Redesigning a nanobody against the bleomycin resistance protein

The target is the bleomycin resistance protein from the Terrabacteria group: MAGIDFTSIAPIIPVRDLDVALARYRQLGFDARAYQGPNRYGFVDRGRASIHLAEWAEHDPLSTSSSVYLYVTDADALYAEWQMVQARENLGGHLHSPHDTPYGLREFAYVDPDGTLHRVGSPLARR

The starting binder is a nanobody, numbered sequentially along its chain: EVQLVESGGGLVQAGGSLRLSCVASGITLDNSFNAWYRQPPGNERDWVATIEGGTTEYADSVKGRFTVSRDNAKNTLYLQMNSLEPEDTATYYCWDRDKDIWGQGTLVTVSS

Backbone model:
Amino acid sequence: MAGIDFTSIAPIIPVRDLDVALARYRQLGFDARAYQGPNRYGFVDRGRASIHLAEWAEHDPLSTSSSVYLYVTDADALYAEWQMVQARENLGGHLHSPHDTPYGLREFAYVDPDGTLHRVGSPLARR
Amino acid sequence: EVQLVESGGGLVQAGGSLRLSCVASGITLDNSFNAWYRQPPGNERDWVATIEGGTTEYADSVKGRFTVSRDNAKNTLYLQMNSLEPEDTATYYCWDRDKDIWGQGTLVTVSS
């Protein structure tokens, strides 16, 4: 029985200032670019991960529960990369340290100035 | 219904102390990942402290003065704030990562 397959998903996340948000994602190693049309909209990609940004100047970072889970090959290595960026560029928001989870992942978190929670996980090493 | 409710804020003189509370309902804080943030007037939210399991971390600006802790029996997160400075004036929010929820905040005003 043939059905329609879903091929990908890209969450659409509100940001108060698109240019500021795009620059921040570029510093975090994403390919981040603005839509070339009249709407204030952005595309953010790294590997197979895709995020879209919609500009909303009145967005309240406290009243949104926008969150994404990013599965990566090595959460500790990505955390170290983003720590270096934070030290160099003063990203804003906060980068929470990695920890082992009961659900089999090594995980860290980044809460950005627009209030978006990025949870980042990779499989726990055996042992 | 899942809720975080902060309390314990108020007006305090520089050098004084306050203890903030964050009572959780609808979720269990035991072994959870929680943090305190603060928002100074006219500024963005700043991270203050994190507690996960037995591990704590603090922003450089509060190290040695603030202590985060959790009472699992009361399902309550605490922030003990000592040697308060006018720069600590802010609305303080507790945060639960797993539910990605914030409390409504409690205002701390430190007078010189």
């Amino acid at each position: 029985m043939a059905g329609i397959d879903f091929t990908s998903i890209a969450p659409i996340i509100p940001v108060r200032d698109l240019d500021v948000a795009l620059a921040r994602y570029r510093q975090l190693g994403f390919d981040a670019r603005a839509y070339q049309g009249p709407n204030r909209y952005g595309f953010v990609d790294r590997g197979r991960a895709s995020i879209h940004l919609a500009e909303w100047a009145e967005h309240d970072p406290l009243s949104t529960s926008s969150s994404v889970y990013l599965y990566v090959t090595d959460a500790d290595a990505l955390y170290a990369e983003w720590q270096m960026v934070q030290a160099r560029e003063n990203l804003g928001g906060h980068l929470h340290s990695p920890h082992d989870t009961p659900y089999g992942l090594r995980e860290f978190a980044y809460v950005d100035p627009d209030g978006t929670l990025h949870r980042v996980g990779s499989p726990l090493a055996r042992r | 219904e899942v809720q975080l409710v902060e309390s314990g804020g108020g007006l305090v003189q520089a050098g004084g102390s306050l203890r903030l509370s964050c009572v959780a309902s609808g979720i269990t804080l035991d072994n959870s990942f929680n943090a305190w943030y603060r928002q100074p007037p006219g500024n963005e939210r700043d991270w203050v402290a994190t507690i996960e399991g037995g591990t704590t971390e603090y922003a450089d600006s509060v190290k040695g003065r603030f202590t985060v802790s959790r009472d699992n029996a009361k399902n309550t997160l605490y922030l003990q704030m000592n040697s308060l400075e006018p720069e600590d004036t802010a609305t303080y929010y507790c945060w639960d990562r797993d539910k990605d929820i914030w409390g409504q905040g409690t205002l701390v005003t430190v007078s010189s």

All structures and outcomes here are computed predictions that no experiment has verified.

Round 1 changes the binder's Asp100 to glycine, and Asp100Gly ranks far worse than the starting design. In the binder's CDR3 loop, Asp100 rests against the target's Leu117. With glycine, the model finds no reliable placement for the nanobody. Losing the side chain probably removes useful packing and may loosen the loop.

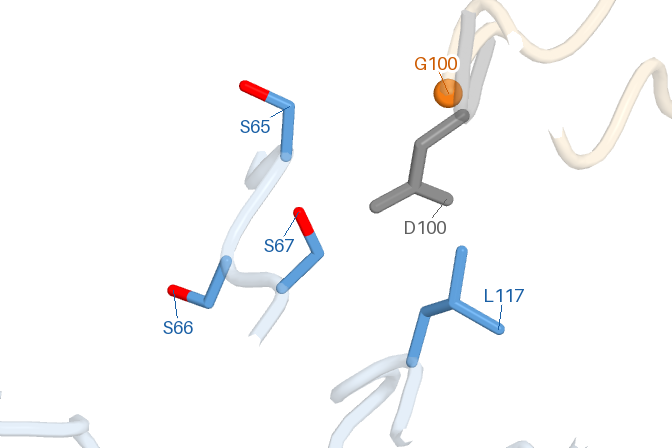
Asp100Gly is overlaid on the earlier pose, with the old side chain gray, the new residue orange, and target Ser65, Ser66, Ser67 and Leu117 blue. Throughout, dashed lines are the polar contacts of just the one model drawn; a bond that most other predictions lack is treated as absent in the text.

Round 2 tries Asp100Pro, which the model finds far less likely to bind. Proline is nonpolar and might seem a fair neighbor for target Leu117, but no dependable complex emerges. Its ring restricts the backbone and cannot reproduce aspartate's polar tip, and either could matter.

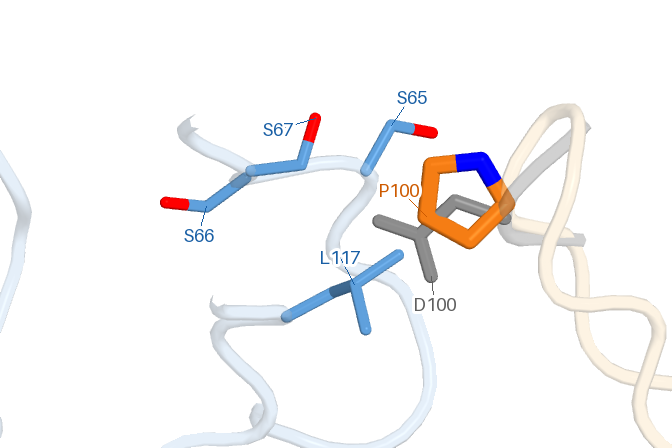
Asp100Pro is shown with target Ser65, Ser66, Ser67 and Leu117.

In round 3, Asp100Ala also ranks far worse, and the docking is again uncertain. Alanine has neither glycine's flexibility nor proline's rigidity, so backbone effects alone are an unlikely explanation. A methyl group apparently cannot replace what aspartate offers beside target Leu117.

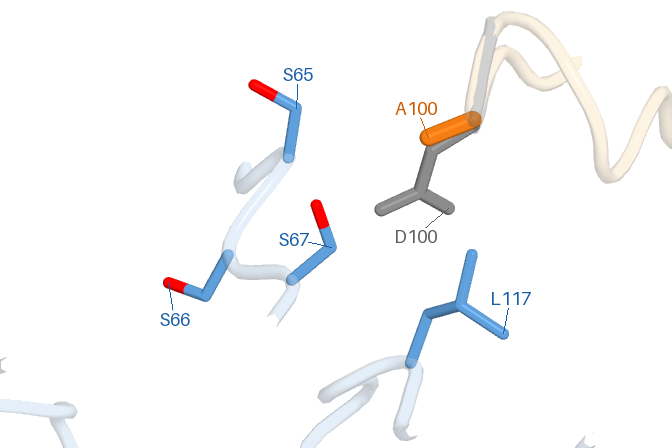
Asp100Ala is overlaid on the earlier pose near target Ser66, Ser67 and Leu117.

Round 4 makes Asp98Trp, and the ranking falls steeply. The binder's Asp98, also in CDR3, only grazes target Arg119, and the variant cannot be placed with confidence. So faint a contact explains little, though the added bulk or the loss of a negative charge near arginine may contribute.

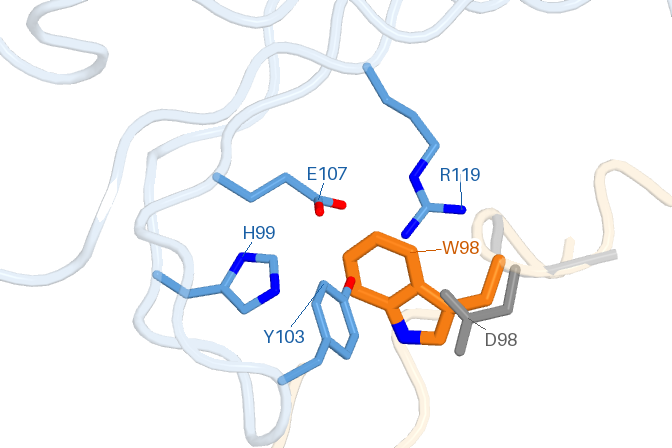
Asp98Trp is overlaid on the earlier pose near target His99, Tyr103, Glu107 and Arg119.

Round 5 combines Thr50Val, Trp95Tyr and Asp98Glu, giving a design far less likely to bind, by the model. Thr50 in CDR2 hydrogen bonds to target His96, Trp95 in CDR3 lies against target His96, Val111 and Leu117, and Asp98 is peripheral. Valine lacks threonine's hydroxyl and tyrosine covers less surface than tryptophan, but the new contacts are unresolved and no single change can be blamed.

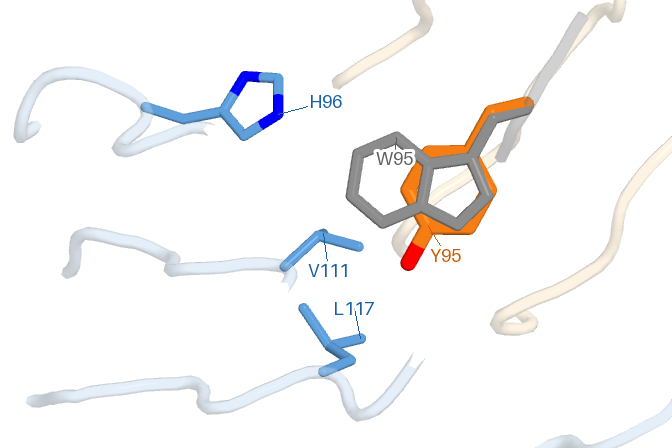
Trp95Tyr is overlaid on the earlier pose near target His96, Val111 and Leu117.

Round 6 brings Arg97Lys, which ranks far worse. Arg97 in CDR3 forms a salt bridge with target Glu107, hydrogen bonds to target His99, and touches target Leu117 and Arg119, despite sharing the latter's charge. Lysine keeps that charge, yet yields no convincing complex. Positive charge alone therefore seems insufficient here, and shape and hydrogen bond geometry may count for more.

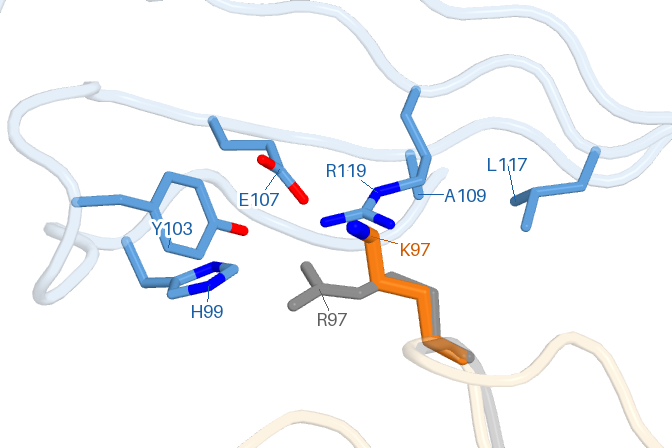
Arg97Lys is overlaid on the earlier pose near target His99, Glu107, Leu117 and Arg119.

With Asp100Thr in round 7, the nanobody is predicted to be far less likely to bind. Its position on the target becomes unclear, and with it the contact to Leu117. Threonine is polar and close to aspartate in size, but it branches nearer the backbone, which suggests that the placement of the polar group matters.

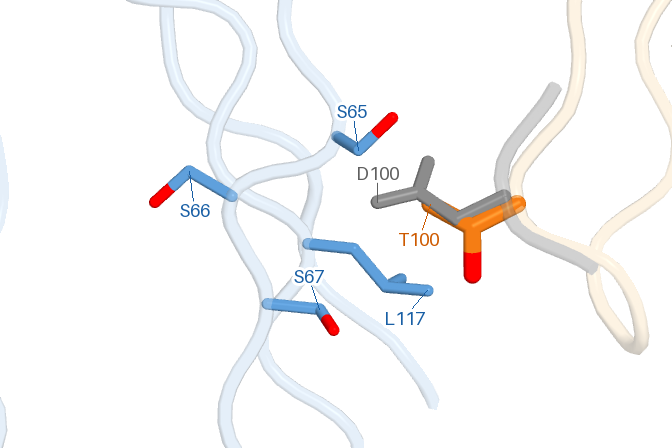
Asp100Thr is shown with target Ser65, Ser66, Ser67 and Leu117.

Round 8 tests Glu52His, and it ranks far worse. Glu52 in CDR2 leans on target His99, whereas the histidine variant has no trustworthy fit. A rigid ring may suit this spot less well than an open chain, although the contacts do not establish the cause.

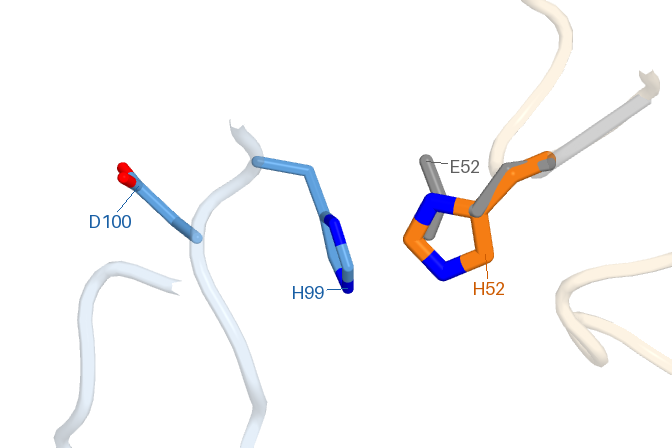
Glu52His is overlaid on the earlier pose near the target's His99 and Asp100.

In round 9, Arg97Thr ranks worse, so the starting design remains the running best. Threonine removes the positive charge beside target Arg119, but it is probably too short to reach target Glu107 and His99 as arginine does. The model leaves its contacts uncertain.

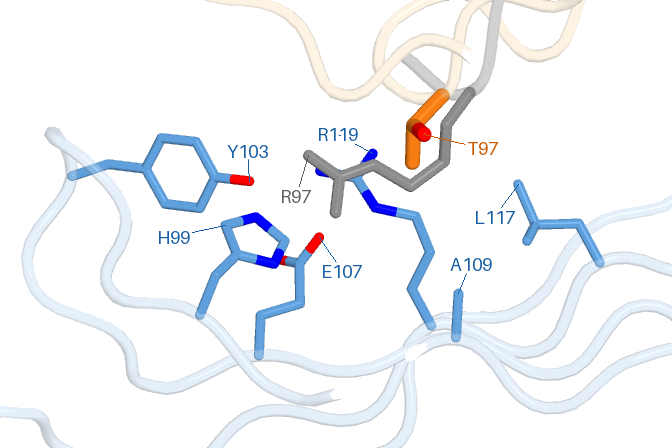
Arg97Thr is shown with target His99, Glu107, Leu117 and Arg119.

Round 10 makes Phe33Leu, which ranks better and becomes the running best. Phe33 in CDR1 touches target His96 and His99, while leucine keeps only the His96 contact. The smaller side chain may fit more comfortably beside these histidines, though the contacts alone do not explain the gain.

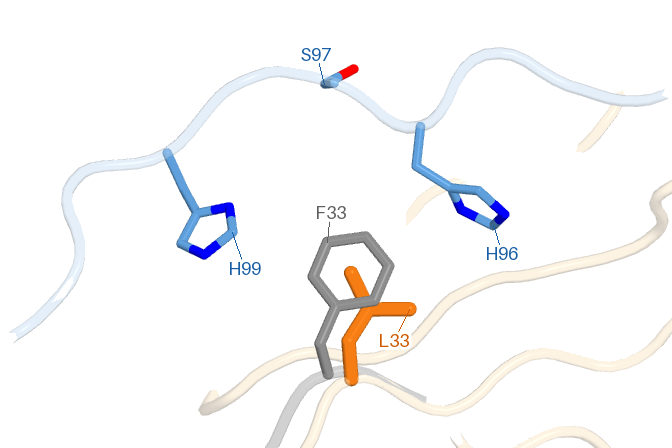
Phe33Leu is shown with target His96, Ser97 and His99.

Round 11 adds Glu57Ser, Arg97Gly and Asp100Gly to the Leu33 design, and the result ranks far worse. Glu57 in CDR2 hydrogen bonds to target Ser97, Arg97 pairs with target Glu107, and Asp100 meets target Leu117. Shortening them all leaves no well-defined complex. Asp100Gly is already damaging alone, so this says little about Glu57Ser.

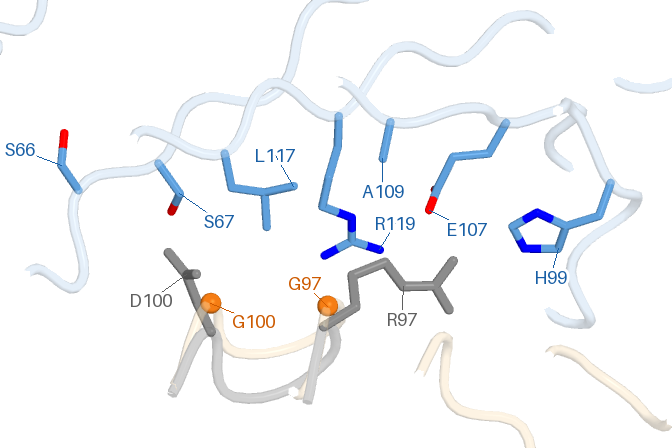
Arg97Gly and Asp100Gly are shown with target Ser66, His99, Glu107, Leu117 and Arg119.

Round 12 joins Ala35Arg, Thr50Gln and Arg97Ala, and by the model binding is far less likely. Ala35 in CDR1 just brushes target His96, the hydrogen bond partner of binder Thr50. Longer side chains at both positions could crowd that histidine, while alanine at 97 gives up the salt bridge to target Glu107. The predicted arrangement is unreliable, and these effects cannot be separated.

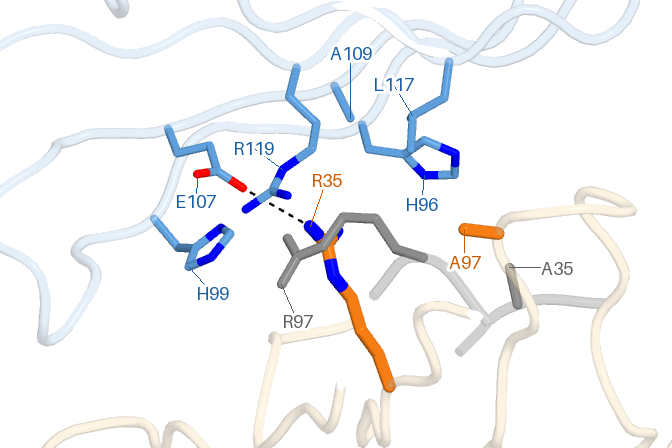
Arg97Ala and Ala35Arg are shown with target His96, His99, Glu107, Leu117 and Arg119.

Round 13 tries Ala35Pro, which ranks far worse than the running best. Alanine's light touch on target His96 offers little to lose, yet the model no longer settles on a binding position. Proline lacks a backbone amide hydrogen, so it may disturb the local fold that presents neighboring binder residues.

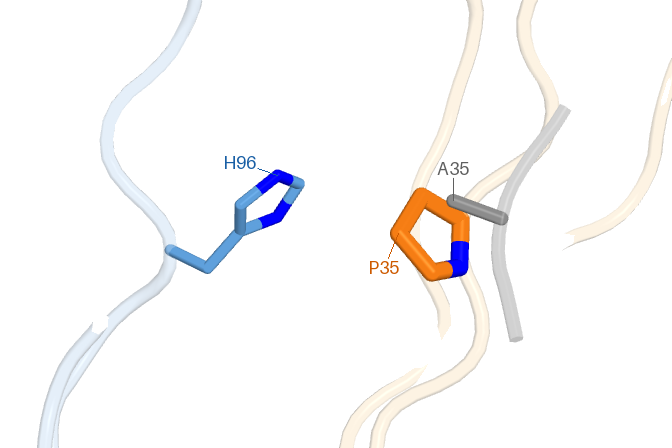
Ala35Pro is shown with target His96.

In round 14, Arg97Tyr ranks far better and is carried forward with Leu33. Tyrosine gives up arginine's salt bridge and its bond to target His99. It instead hydrogen bonds to target Glu107 and Arg119 and lies against target Ala109, Leu117 and Arg119. This patch mixes opposite charges with nonpolar surface, which plausibly suits a neutral ring whose hydroxyl can both donate and accept hydrogen bonds. The like-charge pairing with Arg119 also disappears.

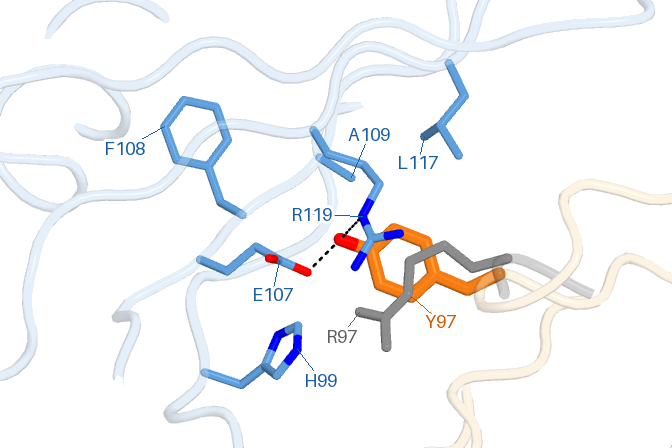
Arg97Tyr is shown with target His99, Glu107, Ala109, Leu117 and Arg119.

Round 15 combines Ala35Leu, Tyr97Gln and Asp100Ser, and ranks far worse than the new running best. Glutamine can hydrogen bond but lacks the ring that covers target Ala109 and Leu117. Serine shortens another side chain touching Leu117, and leucine adds bulk near target His96. Any of these could contribute, and the modelled complex is too doubtful to say which.

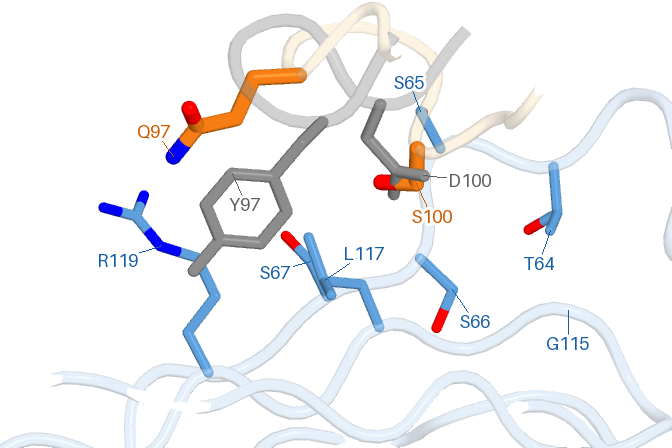
Tyr97Gln and Asp100Ser are shown with target Ser66, Gly115, Leu117 and Arg119.

Round 16 makes Tyr97Phe, which the model rates far less likely to bind. Phenylalanine still sits against target Ala109, Leu117 and Arg119, but the hydrogen bonds to Glu107 and Arg119 vanish. Because only the hydroxyl differs, this comparison strongly suggests that its bonds matter and that ring packing alone cannot match them.

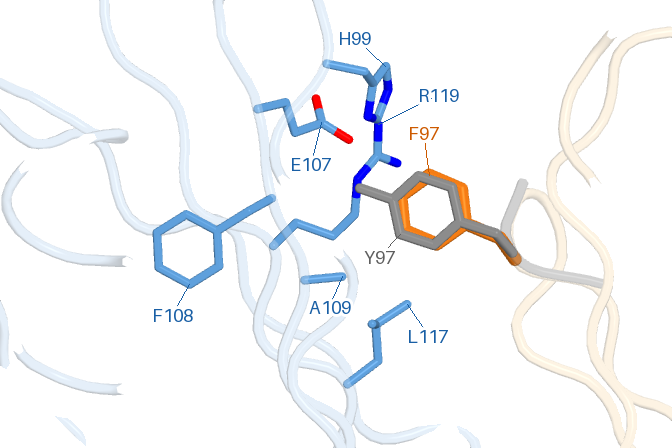
Tyr97Phe is shown with target Glu107, Ala109, Leu117 and Arg119.

In round 17, Asp100Asn ranks about the same, and the running best keeps aspartate. Asparagine preserves the contact with target Leu117 and adds hydrogen bonds to the backbone of target Ser66 and Gly115, though these bring no clear gain. Its close resemblance to aspartate suggests that this position needs that shape and a polar tip more than a negative charge.

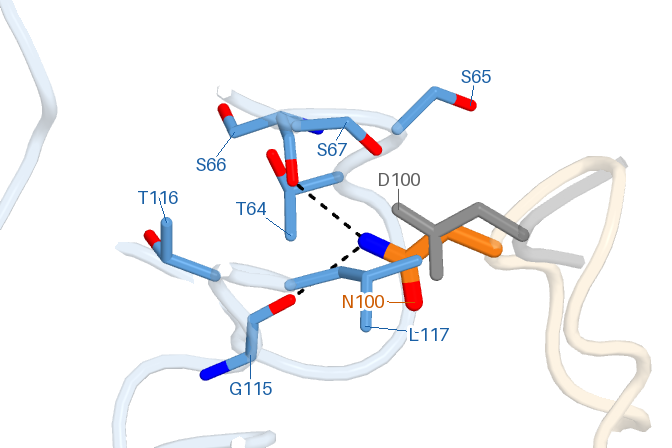
Asp100Asn is shown with target Ser66, Gly115 and Leu117.

Round 18 applies Asn31Asp, Glu52Leu and Asp100Asn together, and the design ranks better, so all three are kept. Position 31 in CDR1 has no lasting target contact before or after. Leu52 rests on target His99 as glutamate does, but offers the ring a nonpolar surface. Asn100 again touches target Leu117 and bonds to the backbone of Ser66 and Gly115. Since Asp100Asn alone makes little difference, the gain may come from either other change or from the combination.

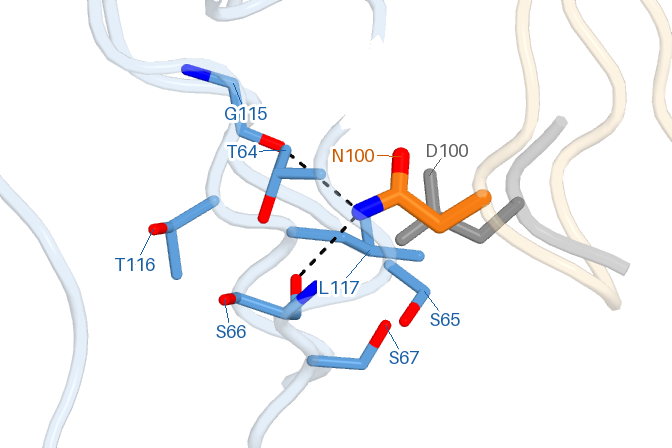
Asp100Asn is shown among target Thr64, Ser65, Ser66, Ser67, Gly115, Thr116 and Leu117.

The best design overall carries Asn31Asp, Phe33Leu, Glu52Leu, Arg97Tyr and Asp100Asn. It ranks far better than the start, and its interface is predicted with confidence. Its sequence is: EVQLVESGGGLVQAGGSLRLSCVASGITLDDSLNAWYRQPPGNERDWVATILGGTTEYADSVKGRFTVSRDNAKNTLYLQMNSLEPEDTATYYCWDYDKNIWGQGTLVTVSS

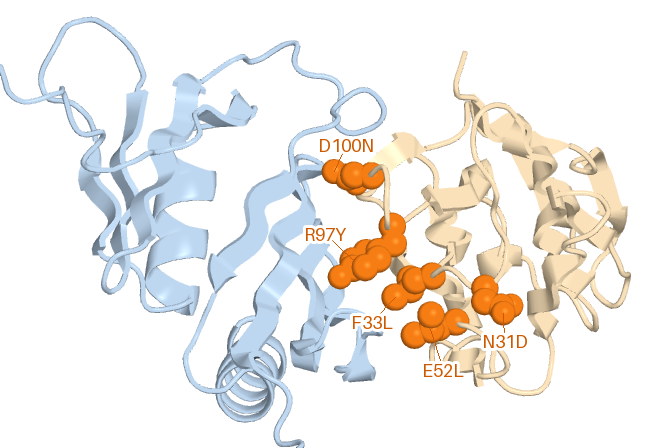
The final complex is shown with the target pale blue, the binder pale orange, and the side chains that differ from the start as orange spheres.

Against this target, the predictions favor a CDR3 that covers the nonpolar surface around Leu117 while satisfying the polar groups at its edge. The clearest preference is tyrosine at binder position 97, with its ring on target Ala109 and Leu117 and its hydroxyl available to Glu107 and Arg119. Position 100 favors asparagine or aspartate, and Trp95 spans target His96, Val111 and Leu117. Beside target His96 and His99, the predictions favor leucine at binder position 33 and accommodate it at 52, although Leu52 is seen only alongside other changes.

The rest of the predicted interface comes from residues never changed alone, so their requirements are less certain. Binder Tyr37 and Thr50 hydrogen bond to target His96, and Glu57 to target Ser97. In the framework, Tyr37 and Trp47 meet target His94, Glu44 pairs with target Arg16, and Arg45, Tyr93 and Trp102 gather around target Leu62.

The predictions disfavor lysine or threonine at binder position 97, removal of the Tyr97 hydroxyl, and glycine, alanine, proline or threonine at 100. They also disfavor proline at 35, histidine at 52 and tryptophan at 98. Overall, they reward side chains that combine close packing with well-placed polar groups, and they give little reason to insist on a charge at 97 or 100.